# Designing a minibinder against a Bacillaceae decarboxylase

How does a small protein grip a surface where greasy side chains lie among charges and exposed backbone? It has to cover the hydrophobic patches without stranding polar groups away from water. That is the problem posed by this site on 2-oxo-4-hydroxy-4-carboxy-5-ureidoimidazoline decarboxylase from Bacillaceae.

Target sequence: MYTLEEINKMDKEQFIARIGWVFEHTPWVASKAWDLFPAIHSLNQLHEVMVQVVKEASKDEQLNLIRAHPDLGGRIKMTDSSVKEQQGAGLDQLSEAEFESFLLLNKEYRQKFDFPFILAVKGHTKDTIYQEMERRMKHSIDEEFATALSQIFKISFIRLEGIVKDALEA

Starting binder, with three helices and 68 residues: MFTKEEYKQAIRNTVERIRERNGGNKDIGLSEKQVDLLASLFYKFTKDYSEDEALEMIIQFLSLFLGN

Computed backbone of the complex, before any changes:
Amino acid sequence: MYTLEEINKMDKEQFIARIGWVFEHTPWVASKAWDLFPAIHSLNQLHEVMVQVVKEASKDEQLNLIRAHPDLGGRIKMTDSSVKEQQGAGLDQLSEAEFESFLLLNKEYRQKFDFPFILAVKGHTKDTIYQEMERRMKHSIDEEFATALSQIFKISFIRLEGIVKDALEA
Amino acid sequence: MFTKEEYKQAIRNTVERIRERNGGNKDIGLSEKQVDLLASLFYKFTKDYSEDEALEMIIQFLSLFLGN
């Protein structure tokens, strides 16, 4: 967690490393955002500058951001994941048929749009996730491209809220 | 194509990465019984997937249902 004061004391390299990860594997967002302002006065201002950097980027840069968004750096290692968790309540109720439906729907989405389905999942349930996938399948490619970017902006804001200590004290 | 044991390992690695992105939130995780069930489902339904496609699907699924 960083205060706004601590963020304002970071140099460019520190800012990119500590803040820039809120946009998946695209450090150029934080790099360009750093160059655009002398001081950060609020969480919202910090996020808005980064969003504007993305909006002004080329379509190819935006597409690369969308495709980088799922962390694809898979490693096959044994880890201890037996910690008692209740977060999987939706997973405990997931039927085999629902799982198969997810795979089919995700495959259809990827075939149509040629980029991953991106959704800021905070506040969603299993059912609303499926509903969003089905609804967004009906978008044109241009509509879904804009929607995917919008979801990335929501995800980046949620991530930023999790690392900025005084976010609620505007 | 992954074996069932490779699916288990990929699921465990993905859960740990999601936990790390959520500040080490220990409410994010799966029991070994849940890992075994998910690995069985992936093993059954992604036989025709390449290893890259299978890993992408594991990441996509767990990110949507455990958090992103």
């Amino acid at each position: 967690m960083y205060t706004l004061e601590e963020i304002n004391k970071m140099d460019k390299e520190q800012f990119i490393a500590r803040i820039g990860w809120v946009f998946e594997h695209t450090p150029w967002v934080a790099s360009k955002a750093w160059d655009l302002f002398p001081a950060i006065h609020s969480l919202n201002q910090l996020h808005e500058v980064m969003v504007q950097v993305v909006k002004e980027a080329s379509k190819d840069e935006q597409l690369n951001l969308i495709r980088a968004h799922p962390d694809l750096g898979g490693r096959i290692k044994m880890t201890d994941s037996s910690v008692k968790e209740q977060q999987g309540a939706g997973l405990d109720q997931l039927s085999e048929a629902e799982f198969e439906s997810f795979l089919l729907l995700n495959k259809e989405y990827r075939q149509k749009f040629d980029f991953p389905f991106i959704l800021a999942v905070k506040g969603h349930t299993k059912d609303t996730i499926y509903q969003e996938m089905e609804r967004r399948m009906k978008h044109s490619i241009d509509e879904e491209f804009a929607t995917a970017l919008s979801q990335i902006f929501k995800i980046s804001f949620i991530r930023l809220e999790g690392i900025v200590k005084d976010a609620l004290e505007a | 194509m992954f074996t069932k044991e490779e699916y288990k390992q990929a699921i465990r690695n993905t859960v740990e990465r999601i936990r790390e992105r959520n500040g080490g939130n220990k409410d994010i995780g799966l029991s070994e019984k849940q890992v075994d069930l998910l690995a069985s489902l992936f093993y059954k339904f992604t036989k025709d997937y390449s290893e890259d496609e299978a890993l992408e699907m594991i990441i996509q699924f767990l990110s949507l249902f455990l958090g992103n």

All structures here are computed models, and the outcomes are predictions drawn from them, not measurements. Each variant is made from, and compared with, the best design so far, called the parent sequence. Residues belong to the binder unless identified as the target's.

## The third helix and its neighbors

Would dropping R17E/L64K from the panel mean missing a better binder? No, predicted binding declines sharply, and no convincing complex forms in the model. In the parent sequence, R17 on the first helix makes a salt bridge with target D71, while L64 on the third nestles against target F102, F117 and I129. An acid facing an acid, or a charge pushed among hydrophobic groups, could each be responsible.

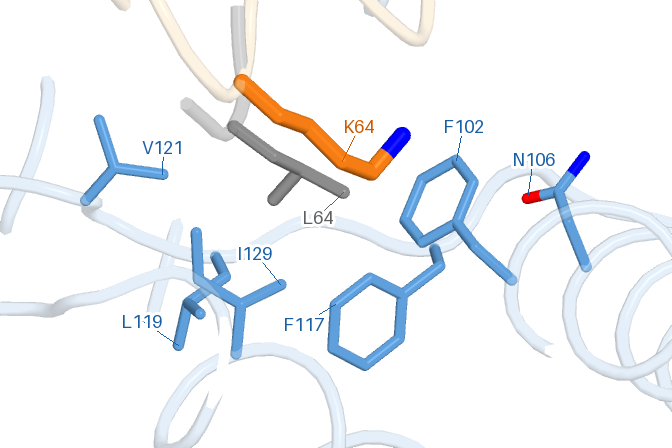
L64K near target F102, F117 and I129, with the old side chain gray, the new one orange and target residues blue. In every panel, a dashed line is a polar contact in that particular model; the text goes by what most predictions agree on, which may be fewer bonds.

Which binds more tightly, F65M or the parent sequence? The variant is predicted to, and it becomes the new parent. F65 touches target L91, F102, K126, I129 and Y130. Methionine keeps L91 and K126, while neighboring L64 gains target V121. A flexible hydrophobic chain may let the helix settle better than a rigid ring does.

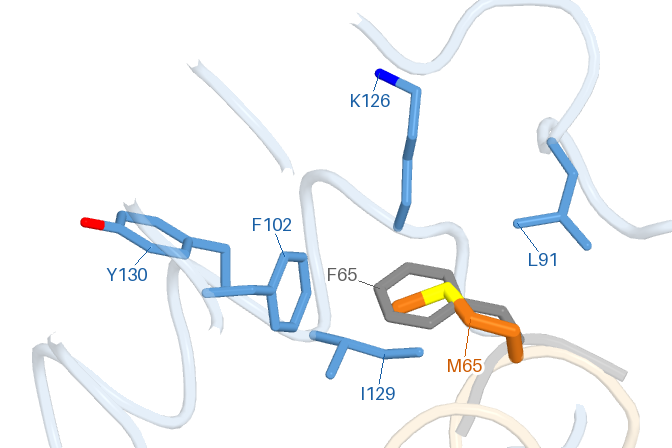
F65M among target L91, F102, K126, I129 and Y130.

## The second helix and the chain ends

Is F2M/F45V going to bind worse? Yes, far worse in the prediction. Position 2 has no lasting contact with either side chain. On the second helix, F45 lies across target E96, F99 and E100; valine gives up E96 and picks up L103 as the whole binder shifts. The missing ring is the likelier cause, though it is not tested alone.

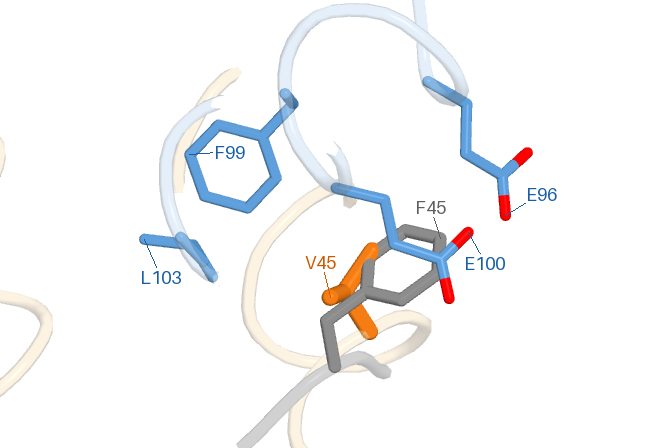
F45V beside target E96, F99, E100 and L103.

Does F45V/N68H make the association less stable? Yes, much less stable by prediction, with no reliable placement of the binder. Besides removing the ring again, this variant replaces the terminal asparagine, which hydrogen-bonds to the backbone of target L119 and V121. Histidine may fit those partners poorly, but its effect cannot be separated from the valine's.

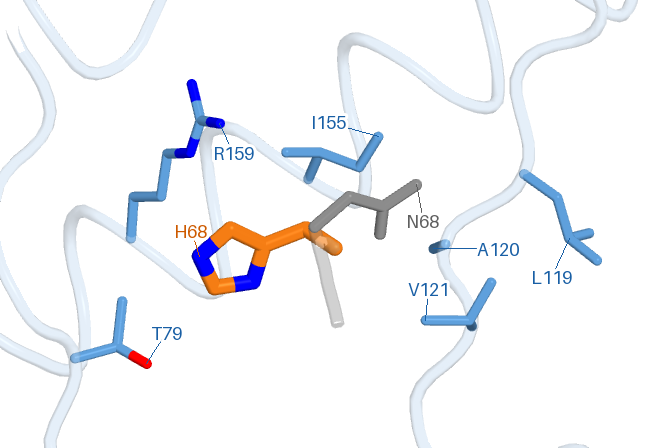
N68H near target L119, V121, I155 and R159.

Is D27E/Q34E a stronger binder? Yes, it is predicted to be stronger, and both changes enter the parent sequence. Loop position 27 only grazes target Q87 either way. Q34 makes a hydrogen bond to target D92, whereas E34 lies along that loop and bonds to the backbone of target A89, G90, L91 and D92. A carboxylate suits a run of backbone NH groups, which plausibly outweighs repulsion from D92, although neither change is isolated. F2, E6 and A10 also gain contact with target M78.

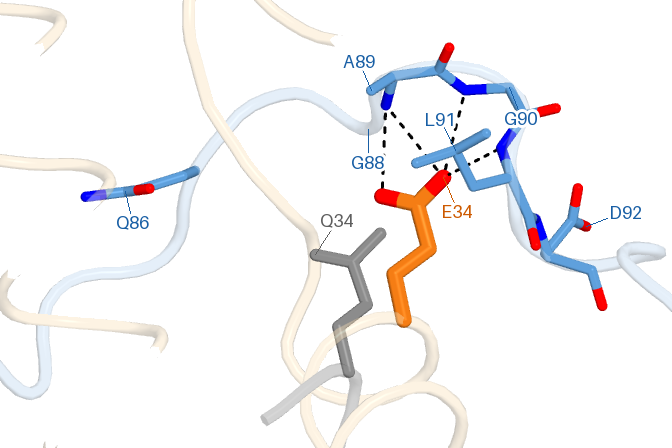
Q34E against the target loop from G88 to D92.

## Contacts around the rim

Is F2S/R12Y worth making? Probably not, as binding is predicted to fall. Serine loses the contact F2 now makes with target M78, and E6 and A10 leave it too. On the first helix, tyrosine trades R12's hydrogen bond to target S81 for packing against V83. Uncovering the methionine may be the cost, but either change could contribute.

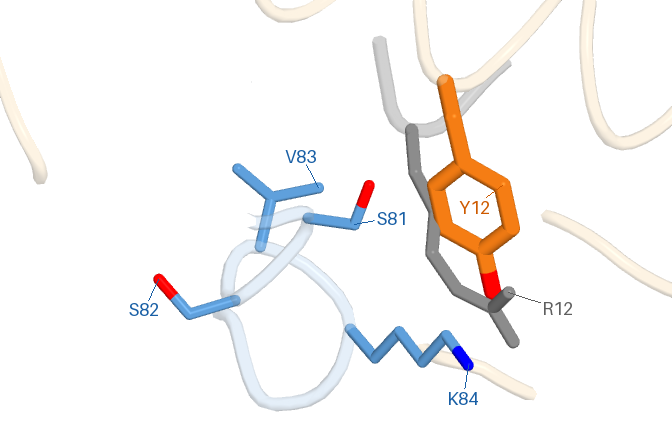
R12Y near target S81 and V83.

Would skipping Q9E mean missing a better binder? No, modelled binding is about the same, so the parent sequence stands. Q9, on the first helix, rests against target M78, T79 and S81. Glutamate adds hydrogen bonds to the target's S81 side chain and D80 and S81 backbone, perhaps merely replacing bonds to water.

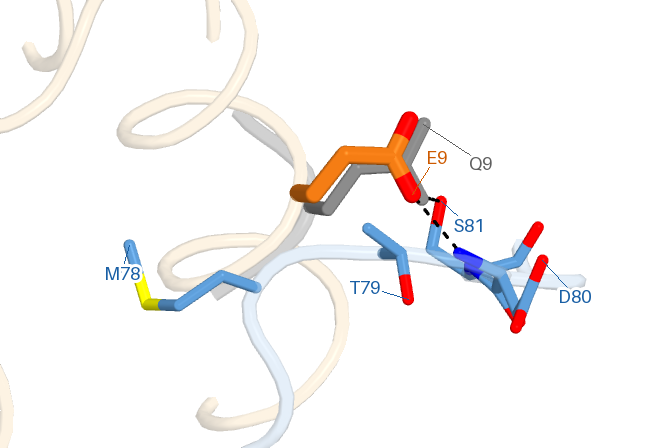
Q9E beside target M78, T79, D80 and S81.

Which holds the target more tightly, E56V or the parent sequence? Neither, since their predictions look equivalent, and E56 stays. This third-helix position exchanges a salt bridge with target R110 for hydrophobic contact with target L72. The bridge appears dispensable, or the new contacts offset its loss.

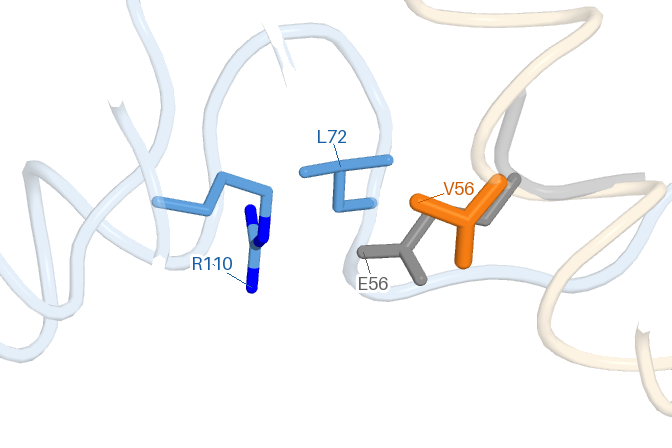
E56V with target L72 and R110.

Will R21L/F45Y bind worse? Yes, worse is the prediction. R21, on the first helix, touches target W21 and L72, pairs with E24 and hydrogen-bonds to the D71 backbone. Leucine retains only W21. Y45 keeps the ring's contacts and adds a hydrogen bond to target E96, so suspicion falls mainly on losing the arginine.

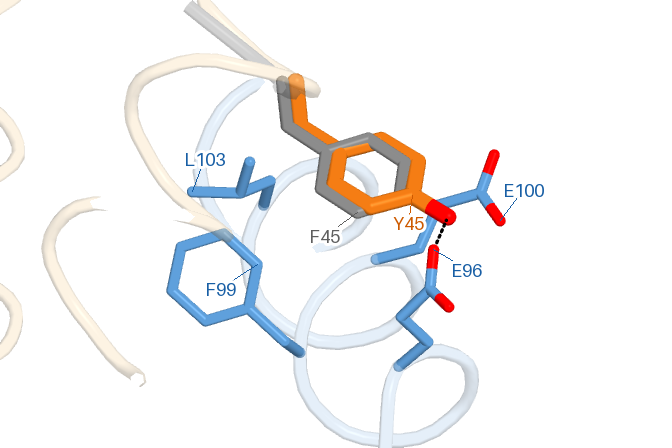
F45Y beside target E96, F99, E100 and L103.

## Hydrophobic patches and their polar borders

Does L64V/G67Y destabilize the association? Yes, the modelled complex is less stable. The shorter valine keeps target F102 and F117 but no longer reaches V121 or I129. G67 only brushes target V121, while tyrosine lies against target H69, P70 and L72 and hydrogen-bonds to E24. These additions may not repay the thinner packing at 64, or the tail may need glycine's flexibility.

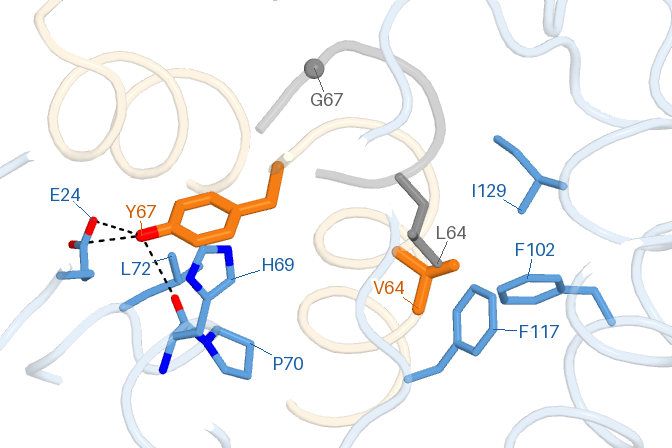
L64V/G67Y with target E24, H69, P70, L72, F102, F117 and I129.

Is F42W a stronger binder? No, it is predicted to be far weaker. F42, on the second helix, sits against target F99, which tryptophan scarcely reaches. Contacts between the first helix and target M78 also slip. The larger ring probably does not fit and may disturb how the binder's helices pack.

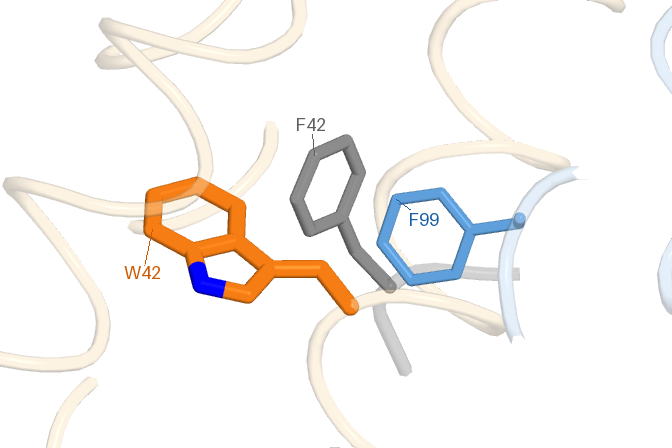
F42W beside target F99.

Is R21Q worth a try? Probably not, because a loss of binding is expected. Glutamine only skims target W21, E24, D71 and R159, giving up arginine's salt bridge, backbone bond and packing. As this change comes alone, it suggests that length and positive charge are useful here, despite nearby target R159.

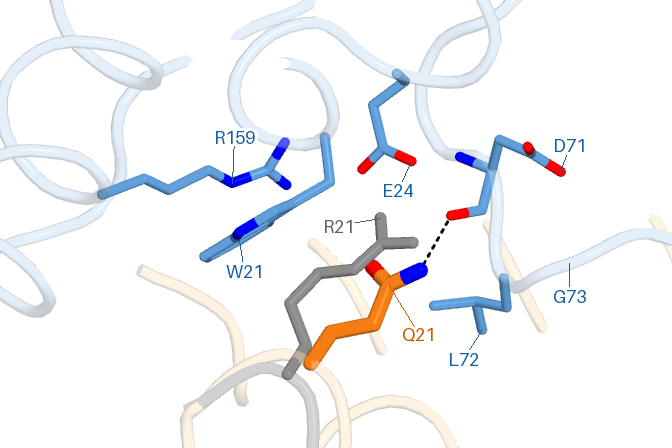
R21Q near target W21, E24, D71, L72 and R159.

Would leaving out E34P/L37Y forfeit a better binder? No, computed binding drops steeply. Proline touches only target D92 and cannot reproduce E34's hydrogen bonds. A turn along the second helix, L37 rests on target D92, whereas tyrosine reaches S95, E96, F99 and the L94 backbone. The result fits an important role for E34, though the bulkier tyrosine may share the blame.

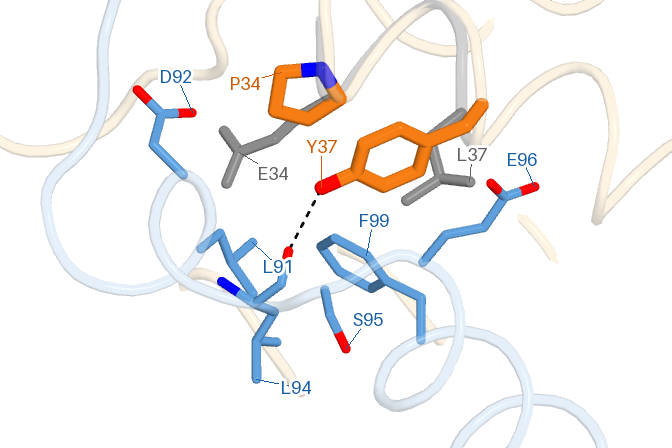
E34P/L37Y near target D92, L94, E96 and F99, with the old binder laid onto the new pose.

## Loops and helix flanks

Which binds more tightly, V15Y/Y49L or the parent sequence? The parent does, by prediction. Position 15 on the first helix hardly meets target Q86 with either residue, and loop position 49 loses only a glancing contact with target L103. These contacts do not explain the decline.

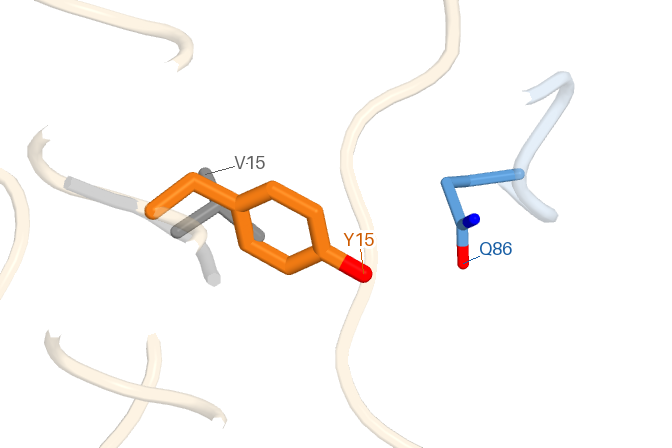
V15Y near target Q86.

Is N13E/K26P going to bind worse? No, about equally in the model, and it is not carried forward. N13, on the first helix, hydrogen-bonds to the backbone of target K77 and T79; glutamate instead leans on target I76. Loop position 26 stays at the fringe of target Q87. The asparagine's bonds seem replaceable.

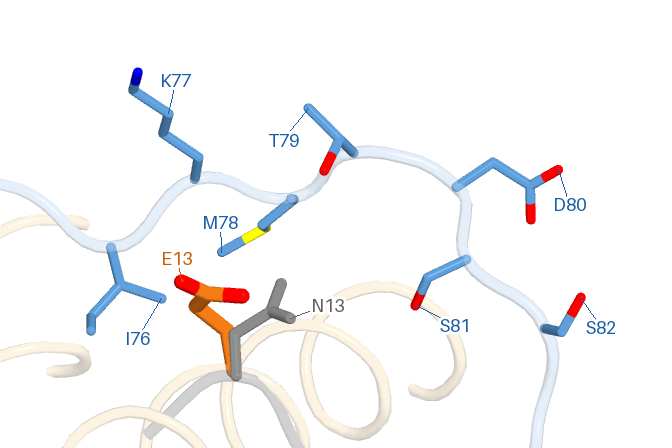
N13E along target residues I76 to S82.

Does L41F/N68E make the association less stable? Yes, predicted stability falls. On the second helix, F41 keeps leucine's contacts with target L94, E96 and F99 and adds S95. E68 gains a salt bridge with target R159 and a backbone-to-backbone bond with V121, but loses asparagine's side-chain bonds to the L119 and V121 backbone. The bridge may be a poor substitute, or the ring may crowd its site.

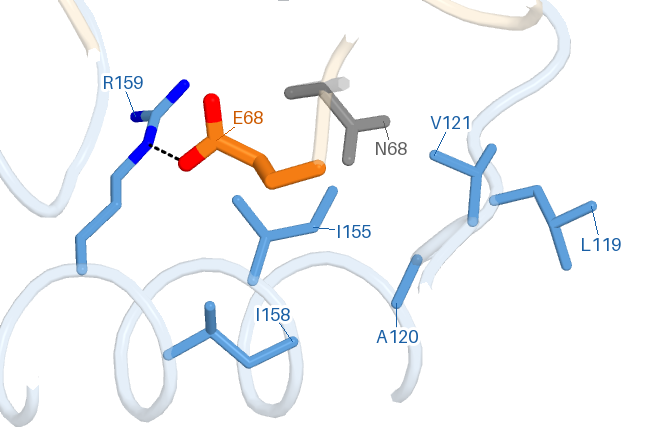
N68E near target L119, V121, I155 and R159.

Is F42L/F45I a stronger binder? No, it is modelled as weaker. L42 still meets target F99, and I45 keeps F99 and E100 but loses E96. Both remain hydrophobic, so the flat shape or size of at least one ring probably matters.

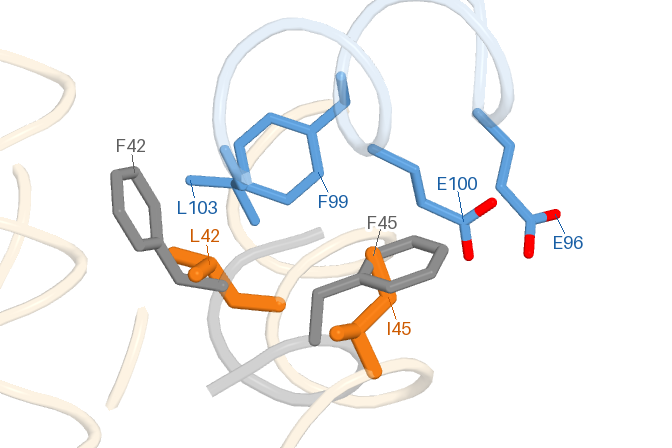
F42L/F45I beside target E96, F99, E100 and L103.

Is K33E worth making? Not for binding, where no change is expected, so it is left out. K33, on the second helix, makes only passing contact with target D92, and glutamate has no persistent partner. The position is probably too exposed for its charge to count.

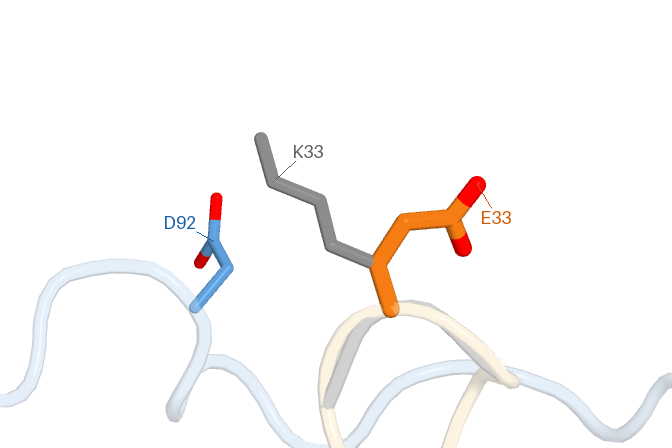
K33E near target D92.

## What the target wants

The best design overall carries D27E/Q34E/F65M. It has a confidently modelled interface and is predicted to bind far better than the starting binder.

Final sequence: MFTKEEYKQAIRNTVERIRERNGGNKEIGLSEKEVDLLASLFYKFTKDYSEDEALEMIIQFLSLMLGN

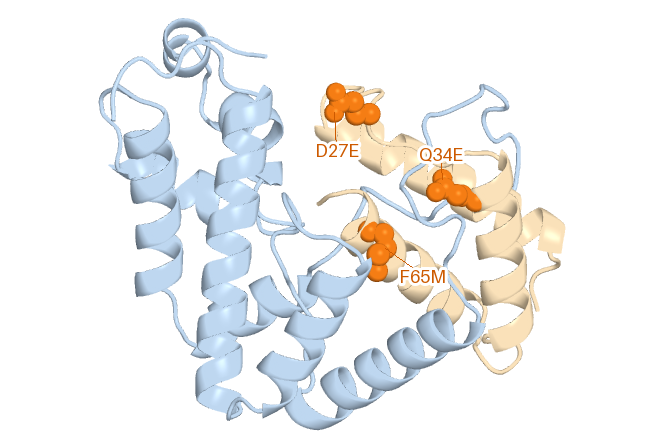
The final complex, with the target pale blue, the binder pale orange and side chains that differ from the start as orange spheres.

The predictions favor a hydrophobic center with closely fitted side chains: phenylalanines at 42 and 45 against target F99, leucine at 64 against target F102, F117, V121 and I129, and flexible methionine at 65 beside target L91 and K126. Around it, they favor polar groups matched to target backbone: glutamate at 34 for the A89–D92 loop, arginine at 21 for D71 and the nearby E24 side chain, and asparagine at 68 for L119 and V121. The evidence is most direct for positions 21, 42 and 65, which are each changed alone.

The predictions argue against tryptophan at 42 and against short, neutral residues at 21. More tentatively, because these changes come in pairs, they discourage removing the ring at 45, shortening or charging 64, reversing the charge at 17 and putting proline at 34. Positions 9, 13, 26, 33 and 56 tolerate the changes tried, and extra hydrogen bonds at the rim do not by themselves bring a predicted gain.